# Side-chain replacements in a minibinder against a halobacterial phage repressor

The target was a phage repressor protein from Halobacteria, possibly a single domain of it, and the binder was a helical minibinder of 70 residues.

Target sequence: MRPTPGWMTMTDLVILEFLNDYNLELAPKPLYRNLNRHGHDIGYSTVRGRLPELAEKGLLVKDSDGYYQLSDLGREYLTGDIDADELEDA

Starting binder sequence: SPAELFAIAKALIEELRQYLSGRTLRRMLRNVERVADSERDLEFQVPALRDLVEDARENAEERARKKRNQ

The site on the target combined a basic helical stretch (K29, R33, R37), nonpolar and aromatic side chains (Y22, L24, L26, P30, Y67), and acidic residues on loops and a strand (E25, D63, D65). All structures and outcomes were computed rather than measured, with changes in binding reflecting how a structure prediction model scored each variant's interface. Each variant was built on the best design so far, the incumbent, and compared with it.

## L to S at position 52

Replacing L with S at position 52 greatly improved predicted binding. On binder helix 3, leucine had rested against target L26, P30 and Y67, which serine only grazed. Leucine may have crowded this spot and kept the helix from settling. The variant became the incumbent.

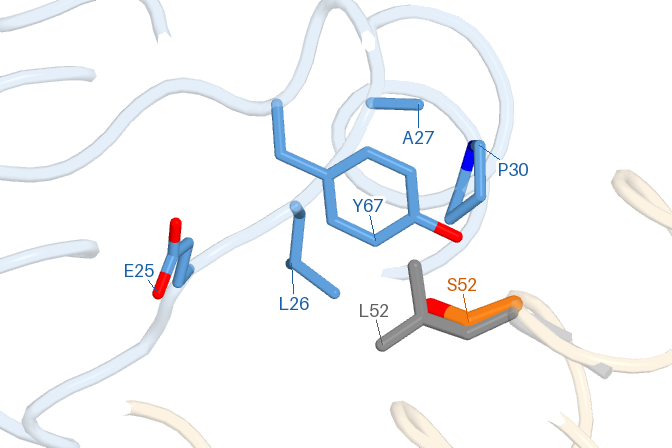
L to S at binder position 52, with the old side chain gray, the new one orange, and target E25, L26, A27, P30 and Y67 blue. Each close-up shows one of several predicted models, with close polar atoms joined by dashes; the description keeps to bonds found in a majority of the models.

## R to P at position 40

With R to P at position 40, the modelled interface deteriorated severely. Arginine had only brushed target Y22, yet the variant could not be placed reliably on the target. Proline lacks a backbone amide hydrogen and probably disturbed binder helix 3.

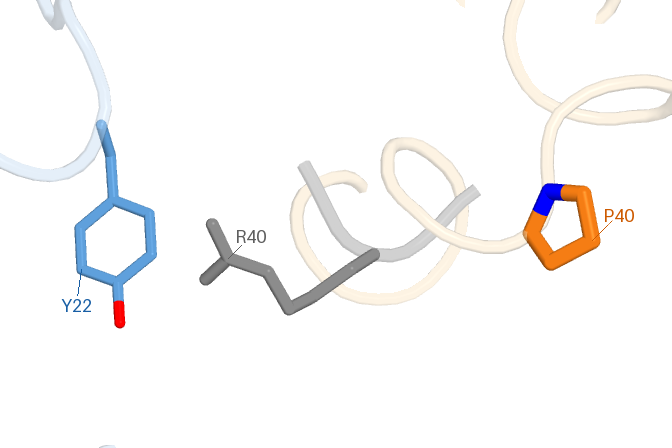
R to P at binder position 40, overlaid on the earlier pose near target Y22.

## R to K at position 40

R to K at position 40 left predicted binding essentially unchanged. Lysine made no lasting contact with the target, suggesting that arginine's light touch on target Y22 mattered little. The incumbent kept R40.

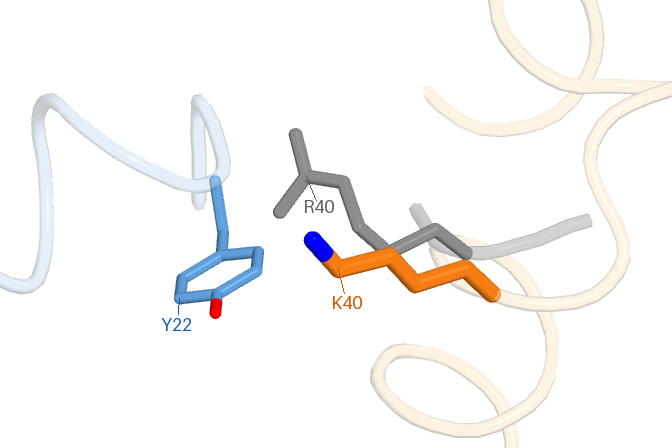
R to K at binder position 40, with target Y22.

## L to D at position 20 and A to W at position 48

Combining L to D at position 20 with A to W at position 48 gave a far poorer predicted binder, with no dependable pose. Binder L20 had lain against target D65 and Y67, while binder A48 sat close to target L24, L26, N34 and R37. Aspartate may have repelled target D65, or tryptophan may have lacked room; the effects were not separated.

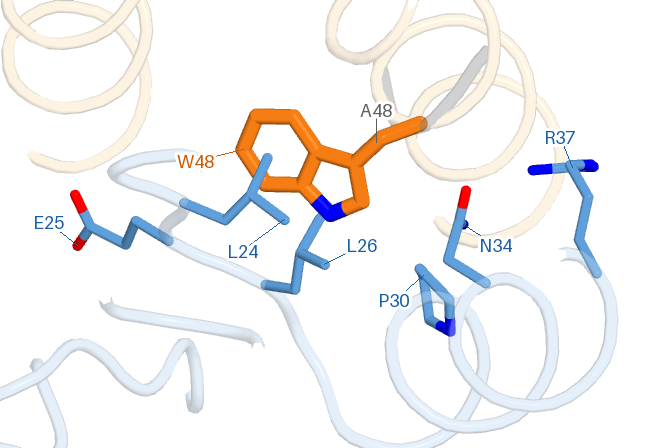
A to W at binder position 48, overlaid on the earlier pose among target L24, L26, N34 and R37.

## S to T at position 52

The variant with S to T at position 52 was inferior by the score. Threonine pressed on target Y67, which serine had only skimmed. As with leucine, extra bulk seemed unwelcome, even a single methyl group.

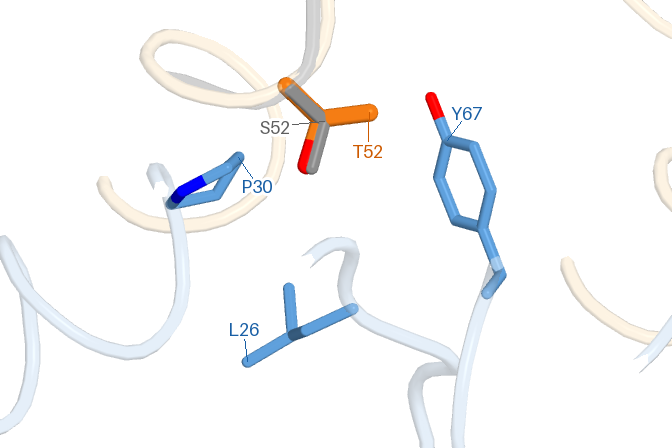
S to T at binder position 52, with target L26, P30 and Y67.

## F to V at position 44

F to V at position 44 improved the modelled interface. On binder helix 3, phenylalanine had contacted target F18, Y22 and H38. Valine gave up F18 but kept the others, and binder S52 settled against target Y67. The smaller nonpolar group may have let the helix seat better. V44 joined S52 in the incumbent.

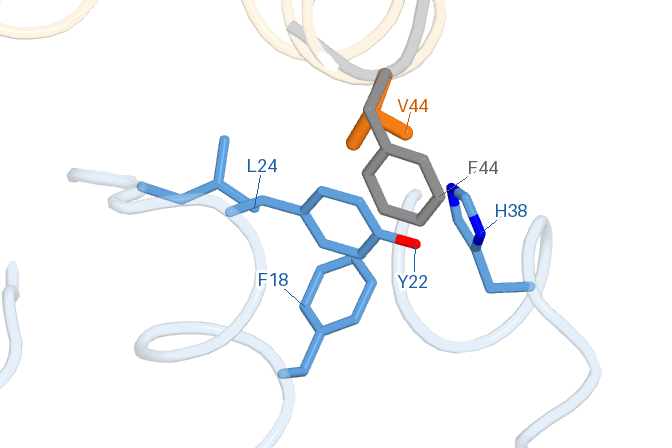
F to V at binder position 44, with target F18, Y22, L24 and H38.

## D to W at position 55

Predicted binding was sharply reduced by D to W at position 55. Aspartate, on binder helix 3, had rested on target P30. Tryptophan reached target K29 as well, but the salt bridge from binder E58 to that lysine disappeared. A bulky neutral ring was apparently a poor substitute for an acid near this positive charge.

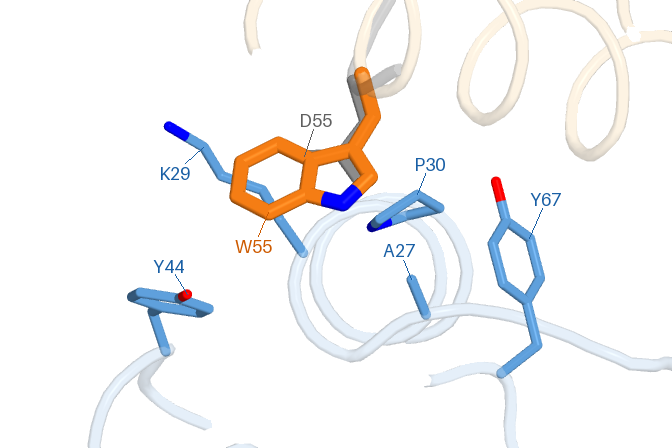
D to W at binder position 55, with target A27, K29, P30, Y44 and Y67.

## S to N at position 52

After S to N at position 52, the design was predicted to bind more weakly. Serine had leaned on target Y67; asparagine also met target L26 and P30 and hydrogen-bonded to the backbone of target E25 and A27. Binder R27 and M28 gained packing too. The added contacts did not explain the decline, although it again fitted a preference for a small residue here.

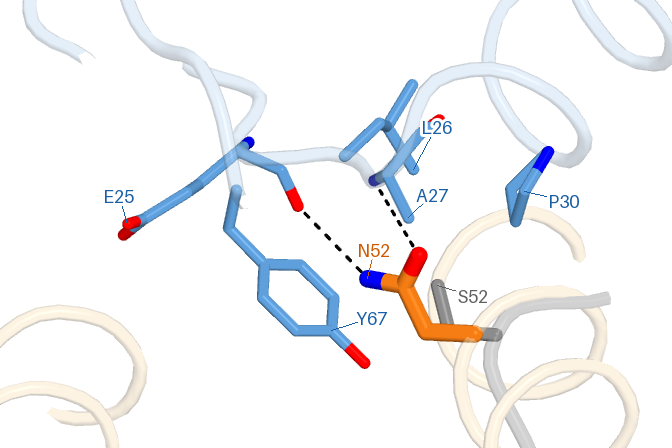
S to N at binder position 52, with target E25, L26, A27, P30 and Y67.

## R to T at position 27 and R to E at position 34

Together, R to T at position 27 and R to E at position 34 produced a better predicted binder. Both lay on binder helix 2. Threonine traded arginine's salt bridges with target E25 and D63 for simple packing against E25. At position 34, where arginine had made no stable contact, glutamate hydrogen-bonded to target N23.

Elsewhere, binder T24 gained packing against target D63 and Y67, and the backbone of binder N31 bonded to target N23, while binder P47 and S52 eased away from target R37 and Y67, respectively. A small repositioning may have outweighed the lost salt bridges, but neither replacement could be credited alone. Both were carried forward.

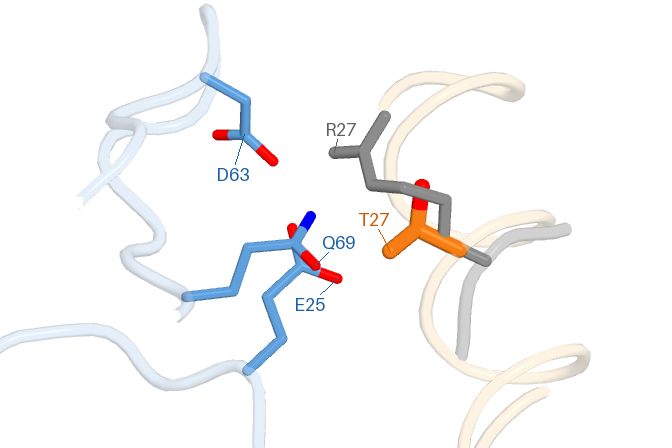
R to T at binder position 27, with target E25, D63 and Q69.

## V to F at position 35

V to F at position 35 reduced predicted binding. Valine, on binder helix 2, had scarcely reached target N23, whereas phenylalanine lay against both Y22 and N23. Binder Q45 lost its hydrogen bond to the target N23 backbone, and binder N31 changed how it bonded to that residue. The ring plausibly upset this polar network.

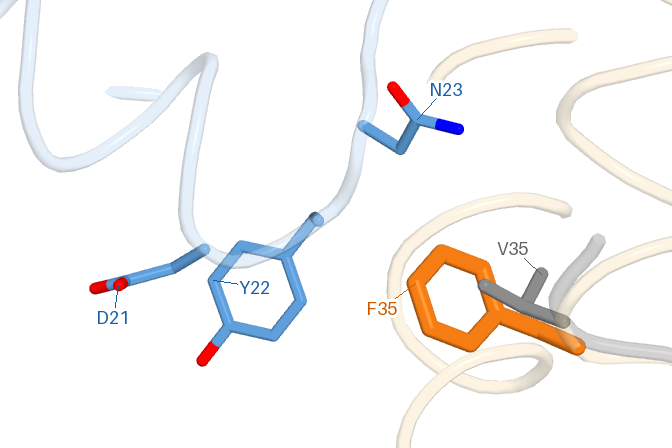
V to F at binder position 35, with target D21, Y22 and N23.

## D to G at position 55

The modelled interface deteriorated markedly with D to G at position 55. Glycine lost aspartate's contact with target P30, removed a negative charge near target K29, and may have loosened the helix. Taken with tryptophan, this suggested that a modestly sized acid suited the position.

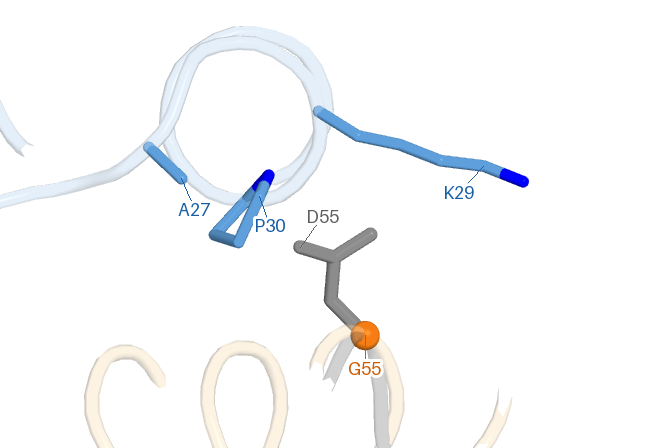
D to G at binder position 55, with target A27, K29 and P30.

## T to H at position 24

T to H at position 24 was far inferior by the score. Threonine, on binder helix 2, had hydrogen-bonded to target D63 and D65 and nestled against Y67. Histidine kept these partners and added target E25, but binder S21 lost a hydrogen bond to target D65, and binder T27 lost its packing against E25. The larger ring seemed to gain contacts at its neighbors' expense.

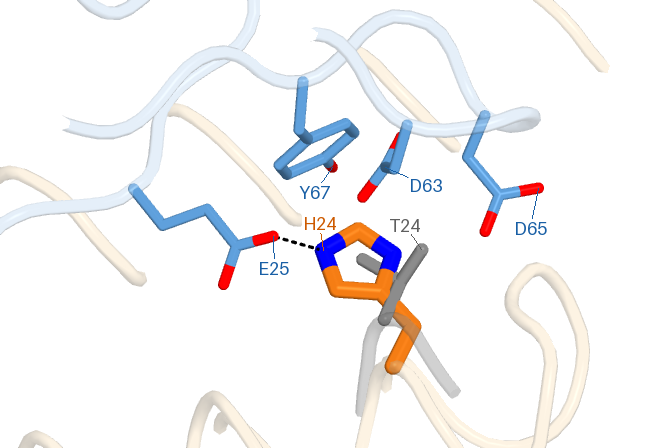
T to H at binder position 24, with target E25, D63, D65 and Y67.

## N to M at position 31 and S to V at position 52

Pairing N to M at position 31 with S to V at position 52 greatly reduced predicted binding and left the binder's placement uncertain. Binder N31, on helix 2, had engaged target N23, and binder S52 had lightly touched target L26, P30 and Y67. Valine's bulk was a plausible liability, but methionine could also have been responsible.

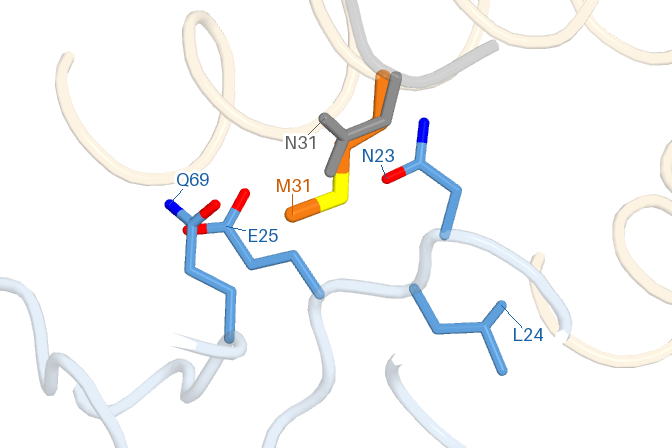
N to M at binder position 31, overlaid on the earlier pose near target N23, L24, E25 and Q69.

## N to E at position 31

N to E at position 31 yielded a poorer predicted binder. Glutamate preserved the packing and the backbone hydrogen bond to target N23, but brought a negative charge close to target E25. Repulsion was the likely cost.

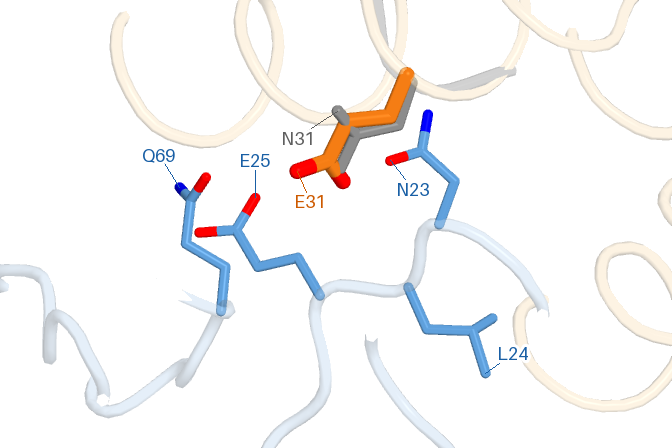
N to E at binder position 31, with target N23, L24, E25 and Q69.

## D to W at position 51 and S to I at position 52

The variant with D to W at position 51 and S to I at position 52 was predicted to bind far more weakly, and no trustworthy complex emerged. Binder D51 had formed a salt bridge with target R37, hydrogen-bonded to N34 and rested against P30 and R33. Tryptophan could not supply that charge pairing, and isoleucine put bulk where serine had made only glancing contact. Either could account for the loss.

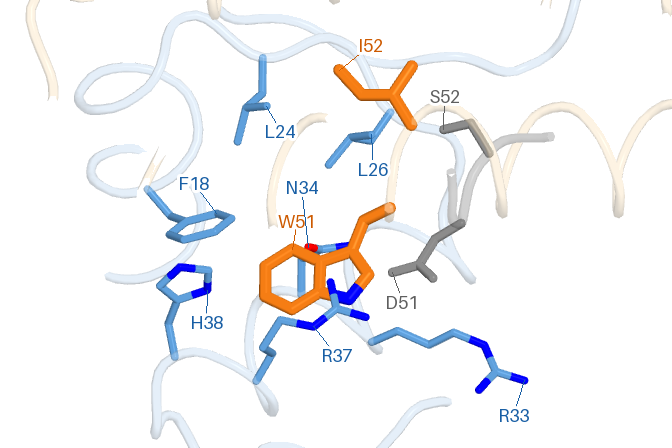
D to W at binder position 51 and S to I at 52, overlaid on the earlier pose near target L26, R33, N34 and R37.

## E to R at position 58

E to R at position 58 caused the modelled interface to deteriorate steeply, leaving no reliable pose. Glutamate, on binder helix 3, had formed a salt bridge with target K29. Reversing the charge presumably turned attraction into repulsion.

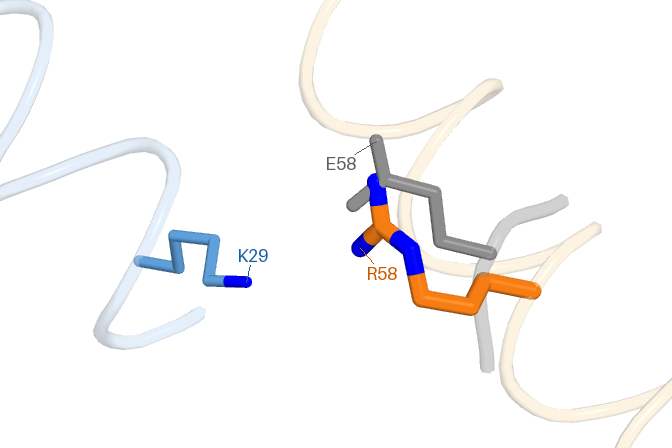
E to R at binder position 58, with target K29.

## L to W at position 20 and T to Q at position 27

Predicted binding was much reduced by L to W at position 20 with T to Q at position 27. In the binder loop, tryptophan kept leucine's contacts with target D65 and Y67 and added a hydrogen bond to Y67. Glutamine met target Q69 instead of E25. Binder M28 and N31 gained contacts with target E25 and Q69, respectively, while binder T24 lost its packing against target Y67. Either larger side chain may have shifted helix 2 unfavorably.

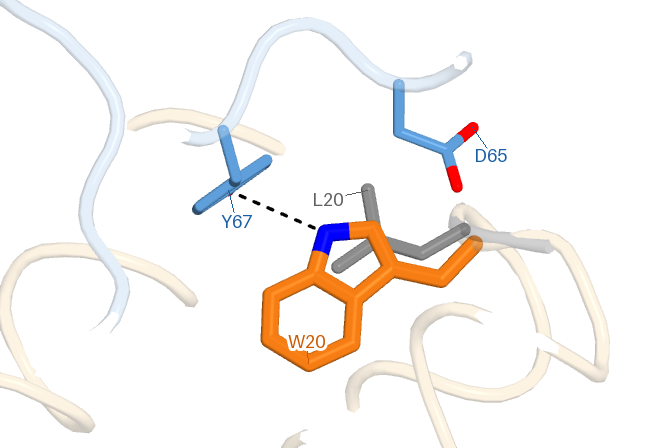
L to W at binder position 20, with target D65 and Y67.

## N to T at position 31

N to T at position 31 made a much poorer predicted binder. Threonine still touched target N23, but the backbone hydrogen bond was gone. Binder T24 also slipped off target Y67, although binder P47 regained target R37. Branching close to the backbone may have altered how helix 2 sat.

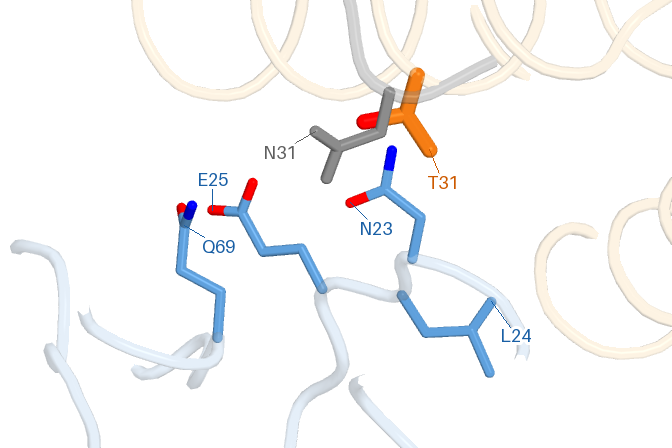
N to T at binder position 31, with target N23, L24, E25 and Q69.

## The final design and the target's preferences

The best design carried S52, V44, T27 and E34. It was far superior to the start by the score, and its interface was predicted with confidence.

Final binder sequence: SPAELFAIAKALIEELRQYLSGRTLRTMLRNVEEVADSERDLEVQVPALRDSVEDARENAEERARKKRNQ

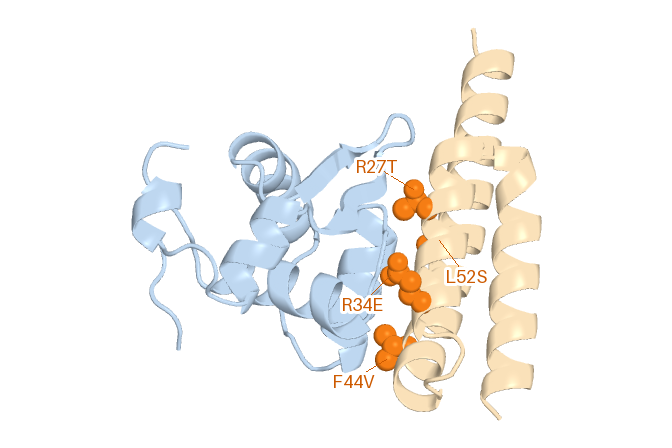
The whole final complex, with the target pale blue, the binder pale orange, and side chains that differ from the start as orange spheres.

Along binder helix 3, the predictions favored acids facing the target's basic stretch: D51 at target R37 and N34, D55 at target P30, and E58 at target K29. They favored compact side chains against the nonpolar surface, above all serine at position 52, along with valine at 44 against target Y22 and H38. Binder A48 fitted against target L26, although it was never varied alone.

On the binder loop and helix 2, the favored design set L20 and M28 against target Y67 and offered the small hydroxyl side chains of S21 and T24 to the target's D63 and D65 patch. Neutral N31 was preferred beside target N23, in a hydrogen-bond network shared with binder E34 and Q45. Binder T27 and E34 were supported only as a pair.

The predictions disfavored proline at binder position 40, glycine at 55, threonine at 31, like charges near target E25 or K29, and extra bulk at binder positions 24, 35, 52 and 55, even when the larger side chain made more contacts.